Minibinder design against a bacterial acyl-CoA thioesterase

The target is a bacterial acyl-CoA thioesterase: MPVERRKSAAVAPKAVRESLTEVADLMFPPDANMHGTVFGGKVLQMVDKAASVCAMRHSGKPCVTVAMERVEFLIPIRVGTFLIAQARVHHVGRTSMEVGVEVYAEDMPGGTRQHTNSCLVTMVAVDTHGRPASVPGLLMETPEEKERWAAAERRRAARRSGA

The starting binder is: MLNAANAIEQLGLFLGNASGFNFEVPGISEESLEEAIRELREVYREYGVSEEEIDRAAEEVRELFREDPRVAYLVRIYVRILRELD

Co-folded model of the target and the binder:
């Protein structure tokens, strides 16, 4: 039974690549504390924006952020770096999307790229009244995409059995 | 999935994001703020959020409501989503 063909919407499924999203920004002194470390809230805003655009591209609908889990916190981010947030859909339900966001820092002028954070963001598509609305299924084209789906399915199964 | 340890942060993310949309909200006074807070407390308890965190979330909702009465409706949307989320 193909996982990518599970019923999650009335429309044709969309490939992961159709909603890939990258957001980039320069970290200036107002983004950081007095020691030059960028505020976690700034990073969170970038993650939320990247996940939101990604989810709206997949669903074709407005989306709201329901939950965020920080999977890895690797390094502090410094003023003067170029932050990049890359979002992709890992999994879809009927109205929900799990969006993975990877955050990188680069020194200007485009030196090495350091992975700084990984986040999983739960987005839900909504109508004009804020009611959950259905989303297209996810078409997975690579082993990595299938693995992300399988991992999400394991997390969902663990939640159902943990009562 | 709601993480009970970060419930207030997740509520803030939802409210900040959702307030950016112009939802068609039924009459602002139709749903009482206290009813929205009661529903939030119930769902947070189901998720294992501590009473201390629930009280703090309720106070934040009350403060936000003063600035934007739509908060009461948005909180009810959030509760519905949390109850329907697999």
């Amino acid at each position: 039974m193909p996982v990518e063909r599970r019923k999650s919407a009335a429309v044709a499924p969309k490939a992961v690549r159709e909603s890939l999203t990258e957001v980039a920004d320069l970290m200036f002194p107002p983004d950081a504390n007095m020691h030059g470390t960028v505020f976690g809230g700034k990073v969170l805003q970038m993650v939320d924006k990247a996940a939101s655009v990604c989810a709206m591209r997949h669903s074709g609908k407005p989306c709201v952020t329901v939950a965020m889990e920080r999977v890895e916190f690797l390094i502090p981010i410094r003023v003067g770096t170029f932050l990049i947030a890359q979002a992709r859909v890992h999994h879809v339900g009927r109205t929900s999307m799990e969006v993975g966001v990877e955050v990188y820092a680069e020194d200007m002028p485009g030196g090495t790229r350091q992975h700084t954070n990984s986040c999983l963001v739960t987005m839900v598509a909504v109508d004009t009244h804020g009611r959950p609305a259905s989303v297209p299924g996810l078409l997975m084209e690579t082993p990595e995409e299938k693995e992300r789906w399988a991992a999400a399915e394991r997390r969902r199964a663990a939640r159902r059995s943990g009562a | 999935m709601l993480n009970a340890a970060n419930a207030i942060e997740q509520l803030g993310l939802f409210l900040g994001n959702a307030s950016g949309f112009n939802f068609e909200v039924p009459g602002i006074s139709e749903e009482s703020l206290e009813e929205a807070i009661r529903e939030l407390r119930e769902v947070y308890r189901e998720y294992g959020v501590s009473e201390e965190e629930i009280d703090r979330a309720a106070e934040e909702v009350r403060e936000l409501f003063r600035e934007d009465p739509r908060v009461a409706y948005l909180v009810r949307i959030y509760v519905r989503i949390l109850r329907e989320l697999d």

All structures and binding effects described here come from computation, and none has been measured.

Trial 1 tries N22D/E84Q, and predicted binding drops sharply. In the starting design, binder loop residue Asn22 only brushes target Thr128, while Glu84 in the binder's fourth helix grazes target Arg94 and Pro132. The variant cannot be placed reliably on the target. Losing a negative charge near Arg94 could matter, but such light contacts do not explain so large a fall. The starting design remains the running best.

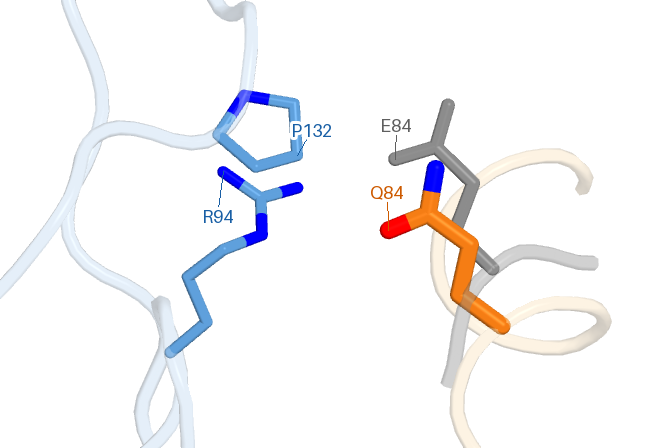
E84Q beside target Arg94 and Pro132, with the old side chain in gray, the new one in orange and target residues in blue. Each close-up shows one of several predicted models, with close polar atoms joined by dashes; the text counts only contacts that most of the models share.

Trial 2 builds Q10L/I81Y from the running best, giving a much weaker predicted binder. Gln10, in the binder's first helix, rests on target Ala67, and Ile81, in the fourth, sits against target Val66 and Val124. The variant's binding position is too uncertain to show new contacts. A tyrosine may be too bulky for the space between those valines, although Leu10 could also be responsible.

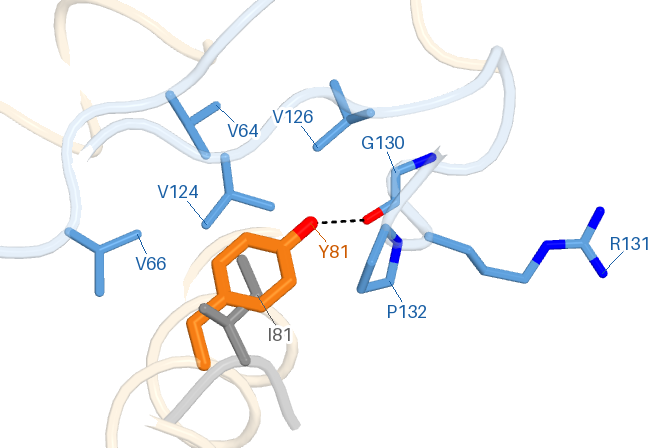
I81Y with target residues including Val66, Val124 and Pro132.

Under E24L/I81Y, in trial 3, modeled binding is far worse. Binder loop residue Glu24 normally lies against target Thr128 and His129, with a backbone-to-backbone hydrogen bond to the former and a hydrogen bond to the latter. A leucine side chain cannot hydrogen bond. Again no dependable complex emerges, and the recurrence of I81Y casts suspicion on the tyrosine without isolating it.

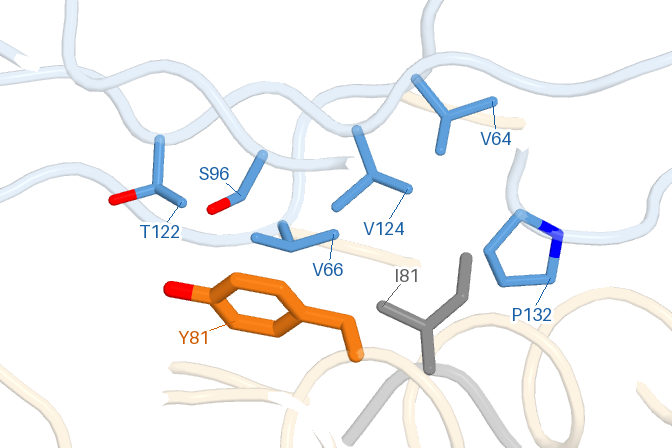
I81Y with target residues including Val66, Thr122 and Val124.

With N17Q/E24A, in trial 4, the predicted association deteriorates badly. Asn17, in the binder's first helix, lies on target Val64 and Thr65 and hydrogen bonds to Ser52 and the Thr65 backbone. Glutamine carries the same amide farther out, possibly too far for this spot, while alanine removes most of the side chain that meets His129. Neither idea can be checked, since the variant has no trustworthy placement.

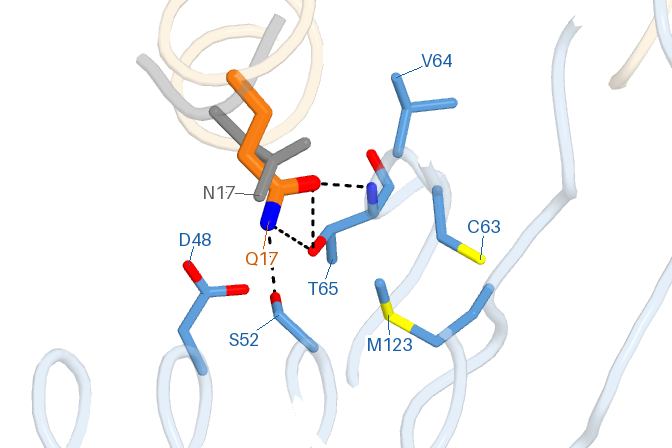
N17Q with target residues including Ser52, Val64 and Thr65.

When L2F/F23Y is modeled in trial 5, the complex is about as stable as before. Near the binder's N-terminus, Leu2 grazes target Ala67, and Phe2 makes similarly faint contact with Val66, Ala67 and Arg159. Binder Phe23 lies along the target loop at Val126, Thr128, His129 and Gly130, whereas Tyr23 keeps only His129 and Gly130. Elsewhere, binder Asn17 loses Val64 and Thr65, but Gln10 gains a hydrogen bond to the Met68 backbone and Leu13 reaches Asp48 and Thr65. These shifts may cancel, and the swaps are not kept.

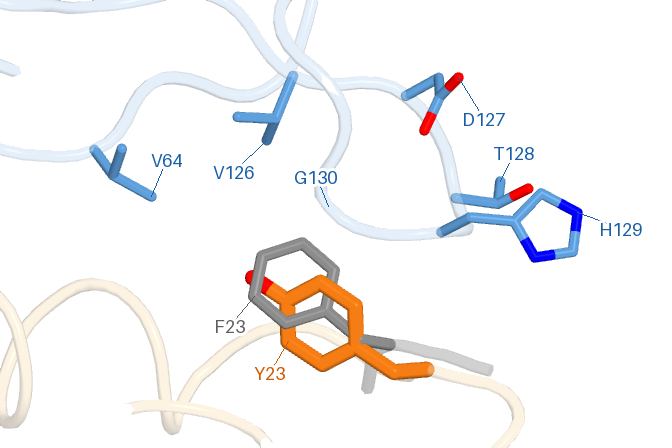
F23Y beside target Val64 and the stretch from Val126 to Gly130.

Trial 6 tries L13F/I77W, and binding drops, per the model. In the binder's first helix, Phe13 touches target Leu44 and Met68 just as Leu13 does. In the fourth, Ile77 rests on target Gly130, while Trp77 also reaches Val64 and Val126 and hydrogen bonds to the Gly130 backbone. However, binder Phe14 loses Thr65, and Asn17 loses Val64 and its bond to Ser52. The added bulk may be dislodging the first helix, so extra local contact need not mean a better fit.

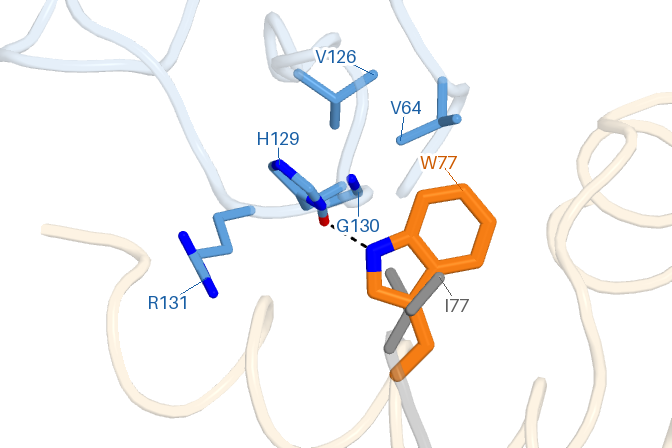
I77W with target residues including Val64, Val126 and Gly130.

The N17L/R80E variant of trial 7 is predicted to be the weaker binder. Replacing Arg80 in the binder's fourth helix looks helpful locally: a like-charge encounter with target Arg131 becomes a salt bridge, and Glu80 also touches Pro132. Leu17, though, gives up the hydrogen bonds of Asn17 and only skims target Asp48 and Thr65. The loss of polar contact at position 17 plausibly outweighs the better charge pairing.

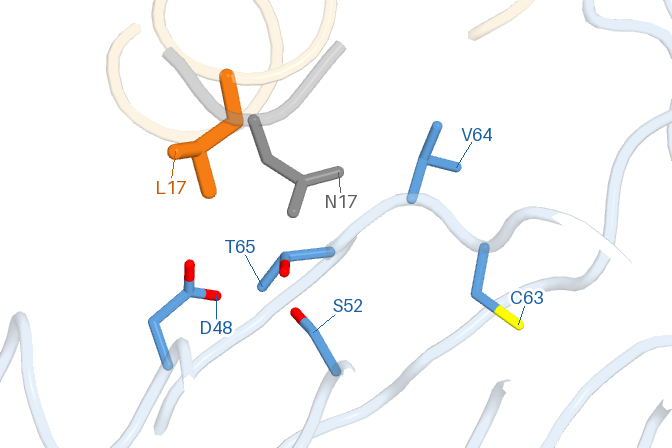
N17L with target residues including Asp48, Ser52 and Thr65.

Under F23W/D86Y, in trial 8, computed binding is worse. Binder Trp23 keeps the loop contacts of Phe23 and adds target Val64. At the binder's C-terminus, Asp86 forms a salt bridge with target Arg156, but Tyr86 finds no lasting partner. Binder Tyr78 also loses its hydrogen bond to the Val66 backbone, and the first helix trades some contacts for others. Either the lost charge pair or the larger ring could account for the decline.

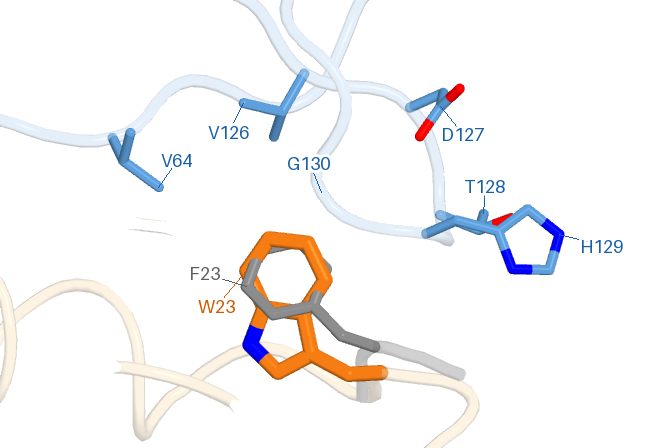
F23W beside target Val64 and the stretch from Val126 to Gly130.

With L2Y/N17F, in trial 9, the modeled association deteriorates greatly. No credible binding position is found. Since binder Leu2 is only marginally involved and the similar Phe2 is tolerated in trial 5, Phe17 is the likelier cause. It puts a large nonpolar ring where a small amide bonds to target Ser52 and Thr65.

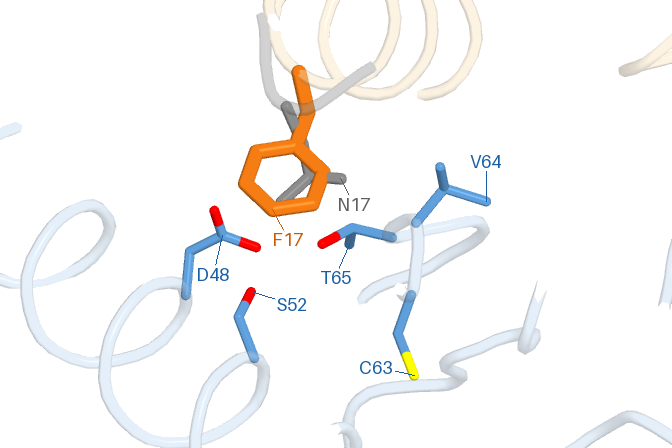
N17F with target residues including Ser52, Val64 and Thr65.

When L13V/E84M is modeled in trial 10, the complex is destabilized. The shorter binder Val13 keeps target Met68 but exchanges Leu44 for Thr65. Met84 settles on Pro132, which Glu84 only grazes, but carries no charge to complement nearby Arg94. Binder Asn17 gains hydrogen bonds to Asp48 and Thr65, while Phe14 loses Thr65 and Tyr78 loses its bond to Val66. The net effect may be a poorer seat on that target strand.

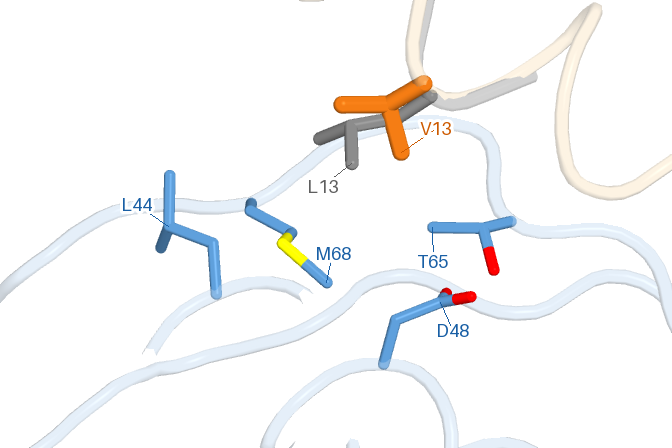
L13V with target Leu44, Asp48, Thr65 and Met68.

Trial 11 tries F23Y/D86P, and predicted binding falls. Binder Tyr23 now holds only Gly130 of the target loop, and Pro86 touches target Arg156 without the salt bridge of Asp86. Binder Glu84 gains a salt bridge to Arg94, but Phe14 loses Thr65, and the Asn17 bond to Ser52 and Tyr78 bond to Val66 disappear. Because F23Y is tolerated alongside L2F, the proline is the more likely culprit.

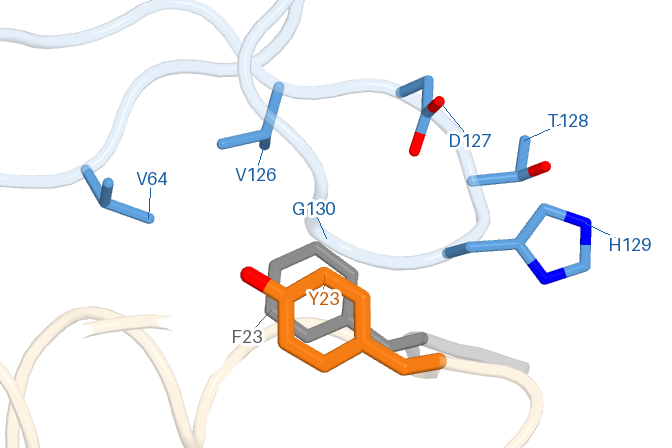
F23Y with target residues including Val126, His129 and Gly130.

The E9M/F14V variant of trial 12 is a far weaker binder by prediction. Both swaps fall in the binder's first helix, where Glu9 forms a salt bridge with target Arg70 and Phe14 covers Val64 and Thr65. Methionine lacks the charge, and valine has much less surface to offer the strand. The variant's placement is unreliable, so the two losses cannot be weighed separately.

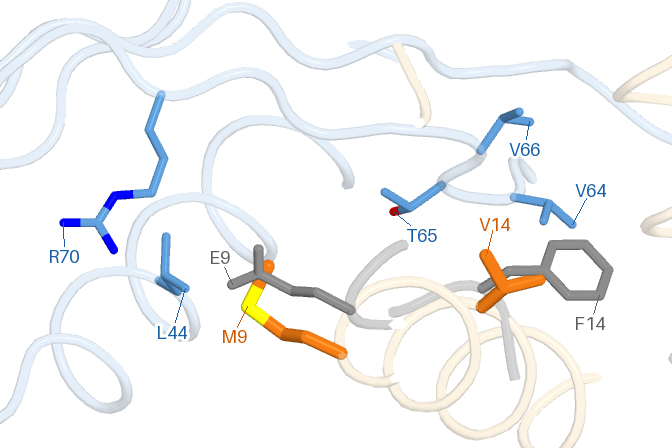
F14V and E9M with target residues including Val64, Thr65 and Arg70.

Under E24M/L82F, in trial 13, expected binding is worse. Binder Met24 retains the backbone bond to target Thr128 and still lies against Thr128 and His129, but drops the hydrogen bond to His129. In the fourth helix, Phe82 presses on target Val66, which Leu82 hardly reaches, and binder Tyr78 loses its bond to the backbone of that valine. Added nonpolar contact apparently fails to repay the lost hydrogen bonds.

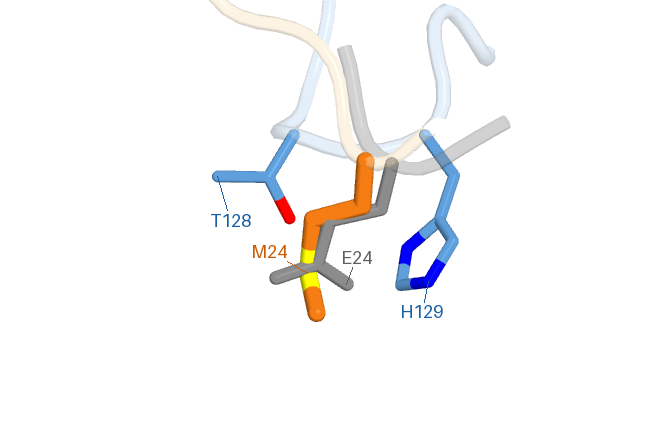
E24M with target Thr128 and His129.

With Q10N/I77N, in trial 14, the predicted association improves. Binder Asn10 keeps the contact of Gln10 with target Ala67 and adds a hydrogen bond to the Met68 backbone. Where Ile77 simply rests on Gly130, Asn77 hydrogen bonds to Arg131 and to the backbone of His129 and Gly130. Binder Tyr73 gains contact with His129 and Glu84 pairs with Arg94, although Asn17 loses its Thr65 backbone bond and Glu24 its packing against Thr128. Short amides appear well suited to the target's exposed backbone, though neither swap can take sole credit. Both are kept in the new running best.

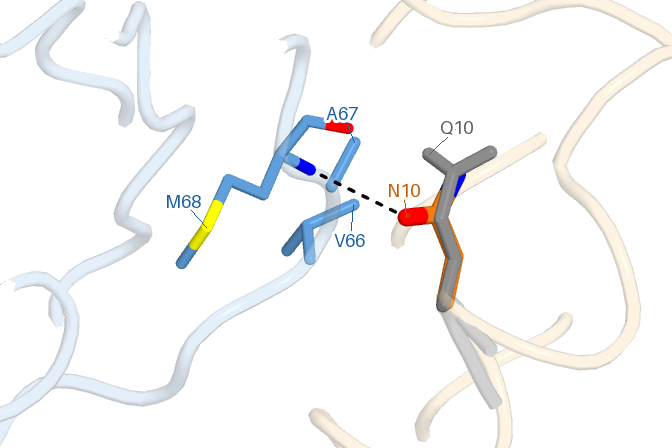
Q10N with target Val66, Ala67 and Met68.

When L13I/F23L is modeled on this running best in trial 15, the complex is destabilized. Binder Ile13, like Val13 earlier, keeps target Met68 and trades Leu44 for Thr65. Leu23 reaches Thr128 and Gly130 but loses Val126 and His129, presumably because it lacks the broad ring of phenylalanine. New hydrogen bonds from binder Asn17 to Asp48 and Thr65 evidently do not compensate.

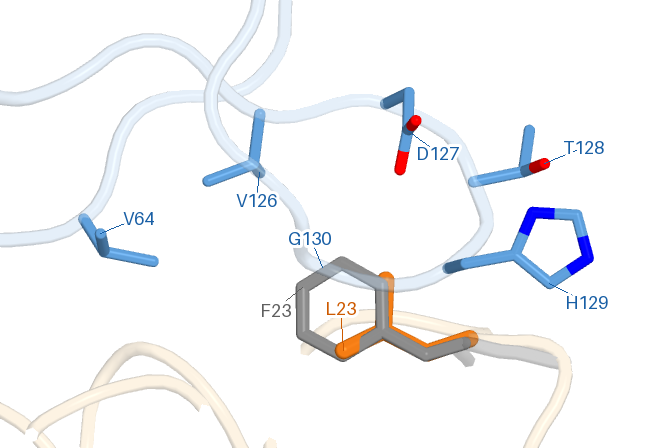
F23L beside target Val64 and the stretch from Val126 to Gly130.

Trial 16 tries N17S/F21Y, and binding rises, per the model. Binder Ser17 gives up the contacts of Asn17 with target Ser52 and Val64, but stays against Thr65 and restores the hydrogen bond to its backbone. In the binder's adjoining loop, Tyr21 keeps the contacts of Phe21 with Pro62, Cys63 and Val64 and adds a hydrogen bond to the Cys63 backbone. A compact polar residue and a hydroxyl on an already seated ring both seem to suit this strand. The pair is carried forward into the running best.

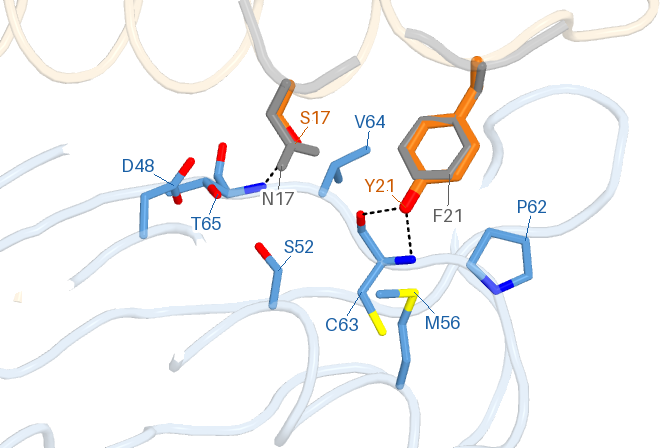
F21Y and N17S with target residues including Pro62, Cys63, Val64 and Thr65.

The F23P/E24Q variant of trial 17 is computed to bind more weakly than the running best. Binder Pro23 only skims the target loop that Phe23 covers, and Gln24 keeps the backbone bond to Thr128 but loses His129. Binder Tyr21 also loses its bond to Cys63, while Phe14 and Ser17 no longer pack against Thr65, though Phe14 gains a backbone bond there. Removing the ring and constraining the binder's loop may disturb its neighbors too.

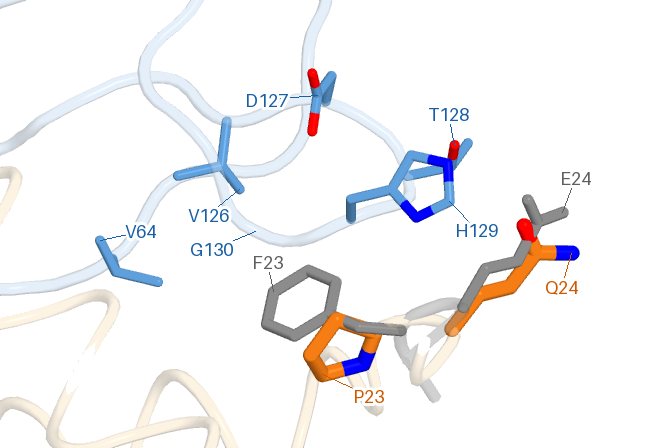
F23P and E24Q beside target Val64 and the stretch from Val126 to Gly130.

Under N6H/E60L, in trial 18, predicted binding is essentially unaffected. Asn6, near the binder's N-terminus, only brushes target Met68, and His6 has no persistent contact. Position 60, in the binder's third helix, does not engage the target as either glutamate or leucine. Both sites appear peripheral, and neither swap is kept.

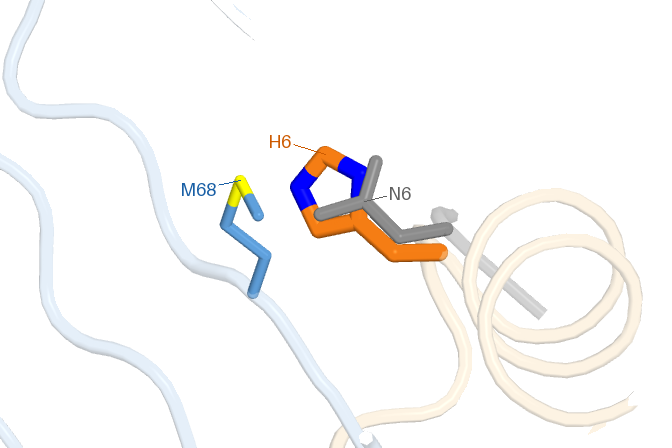
N6H with target Met68.

The best design overall is that of trial 16, carrying Q10N/N17S/F21Y/I77N. It is predicted to bind far better than the starting design, with a confidently modeled interface. Its sequence is: MLNAANAIENLGLFLGSASGYNFEVPGISEESLEEAIRELREVYREYGVSEEEIDRAAEEVRELFREDPRVAYLVRNYVRILRELD

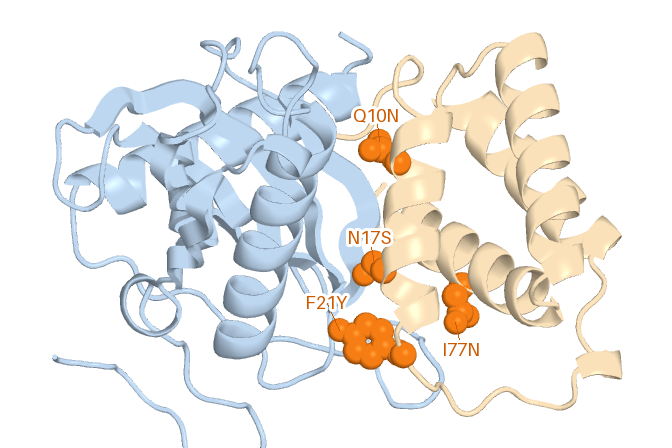
The final complex, with the target in pale blue, the binder in pale orange and side chains that differ from the start as orange spheres.

For this target, the predictions favor hydrogen bonds to exposed backbone, set among nonpolar contacts of the right size. Along the target strand from Cys63 to Met68, binder Tyr21, Ser17, Tyr78 and Asn10 bond to the backbone of Cys63, Thr65, Val66 and Met68, respectively. Positions 10 and 17 do best with short polar side chains, and positions 21 and 78 with a ring bearing a hydroxyl. Binder Leu13 on target Met68, Phe14 on Val64 and Thr65, and Ile81 on Val66, Val124 and Pro132 supply nonpolar contact.

At the target loop from Val126 to Arg131, the predictions favor a flat ring such as Phe23, with Glu24 beside it, and the hydrogen bonds of Tyr73 and Asn77 to the loop's backbone. An acidic residue at binder position 84 complements target Arg94. Binder Arg80 still faces the like charge of target Arg131, and whether reversing it alone would help remains untested.

The predictions argue against larger or nonpolar residues at binder position 17, bulky rings at 77 and 81, shrinking Phe14 or Phe23, replacing Leu13 or Glu24, and removing the acidic side chains at 9, 84 and 86. Because every swap is tried in a pair, these preferences are inferences about individual positions.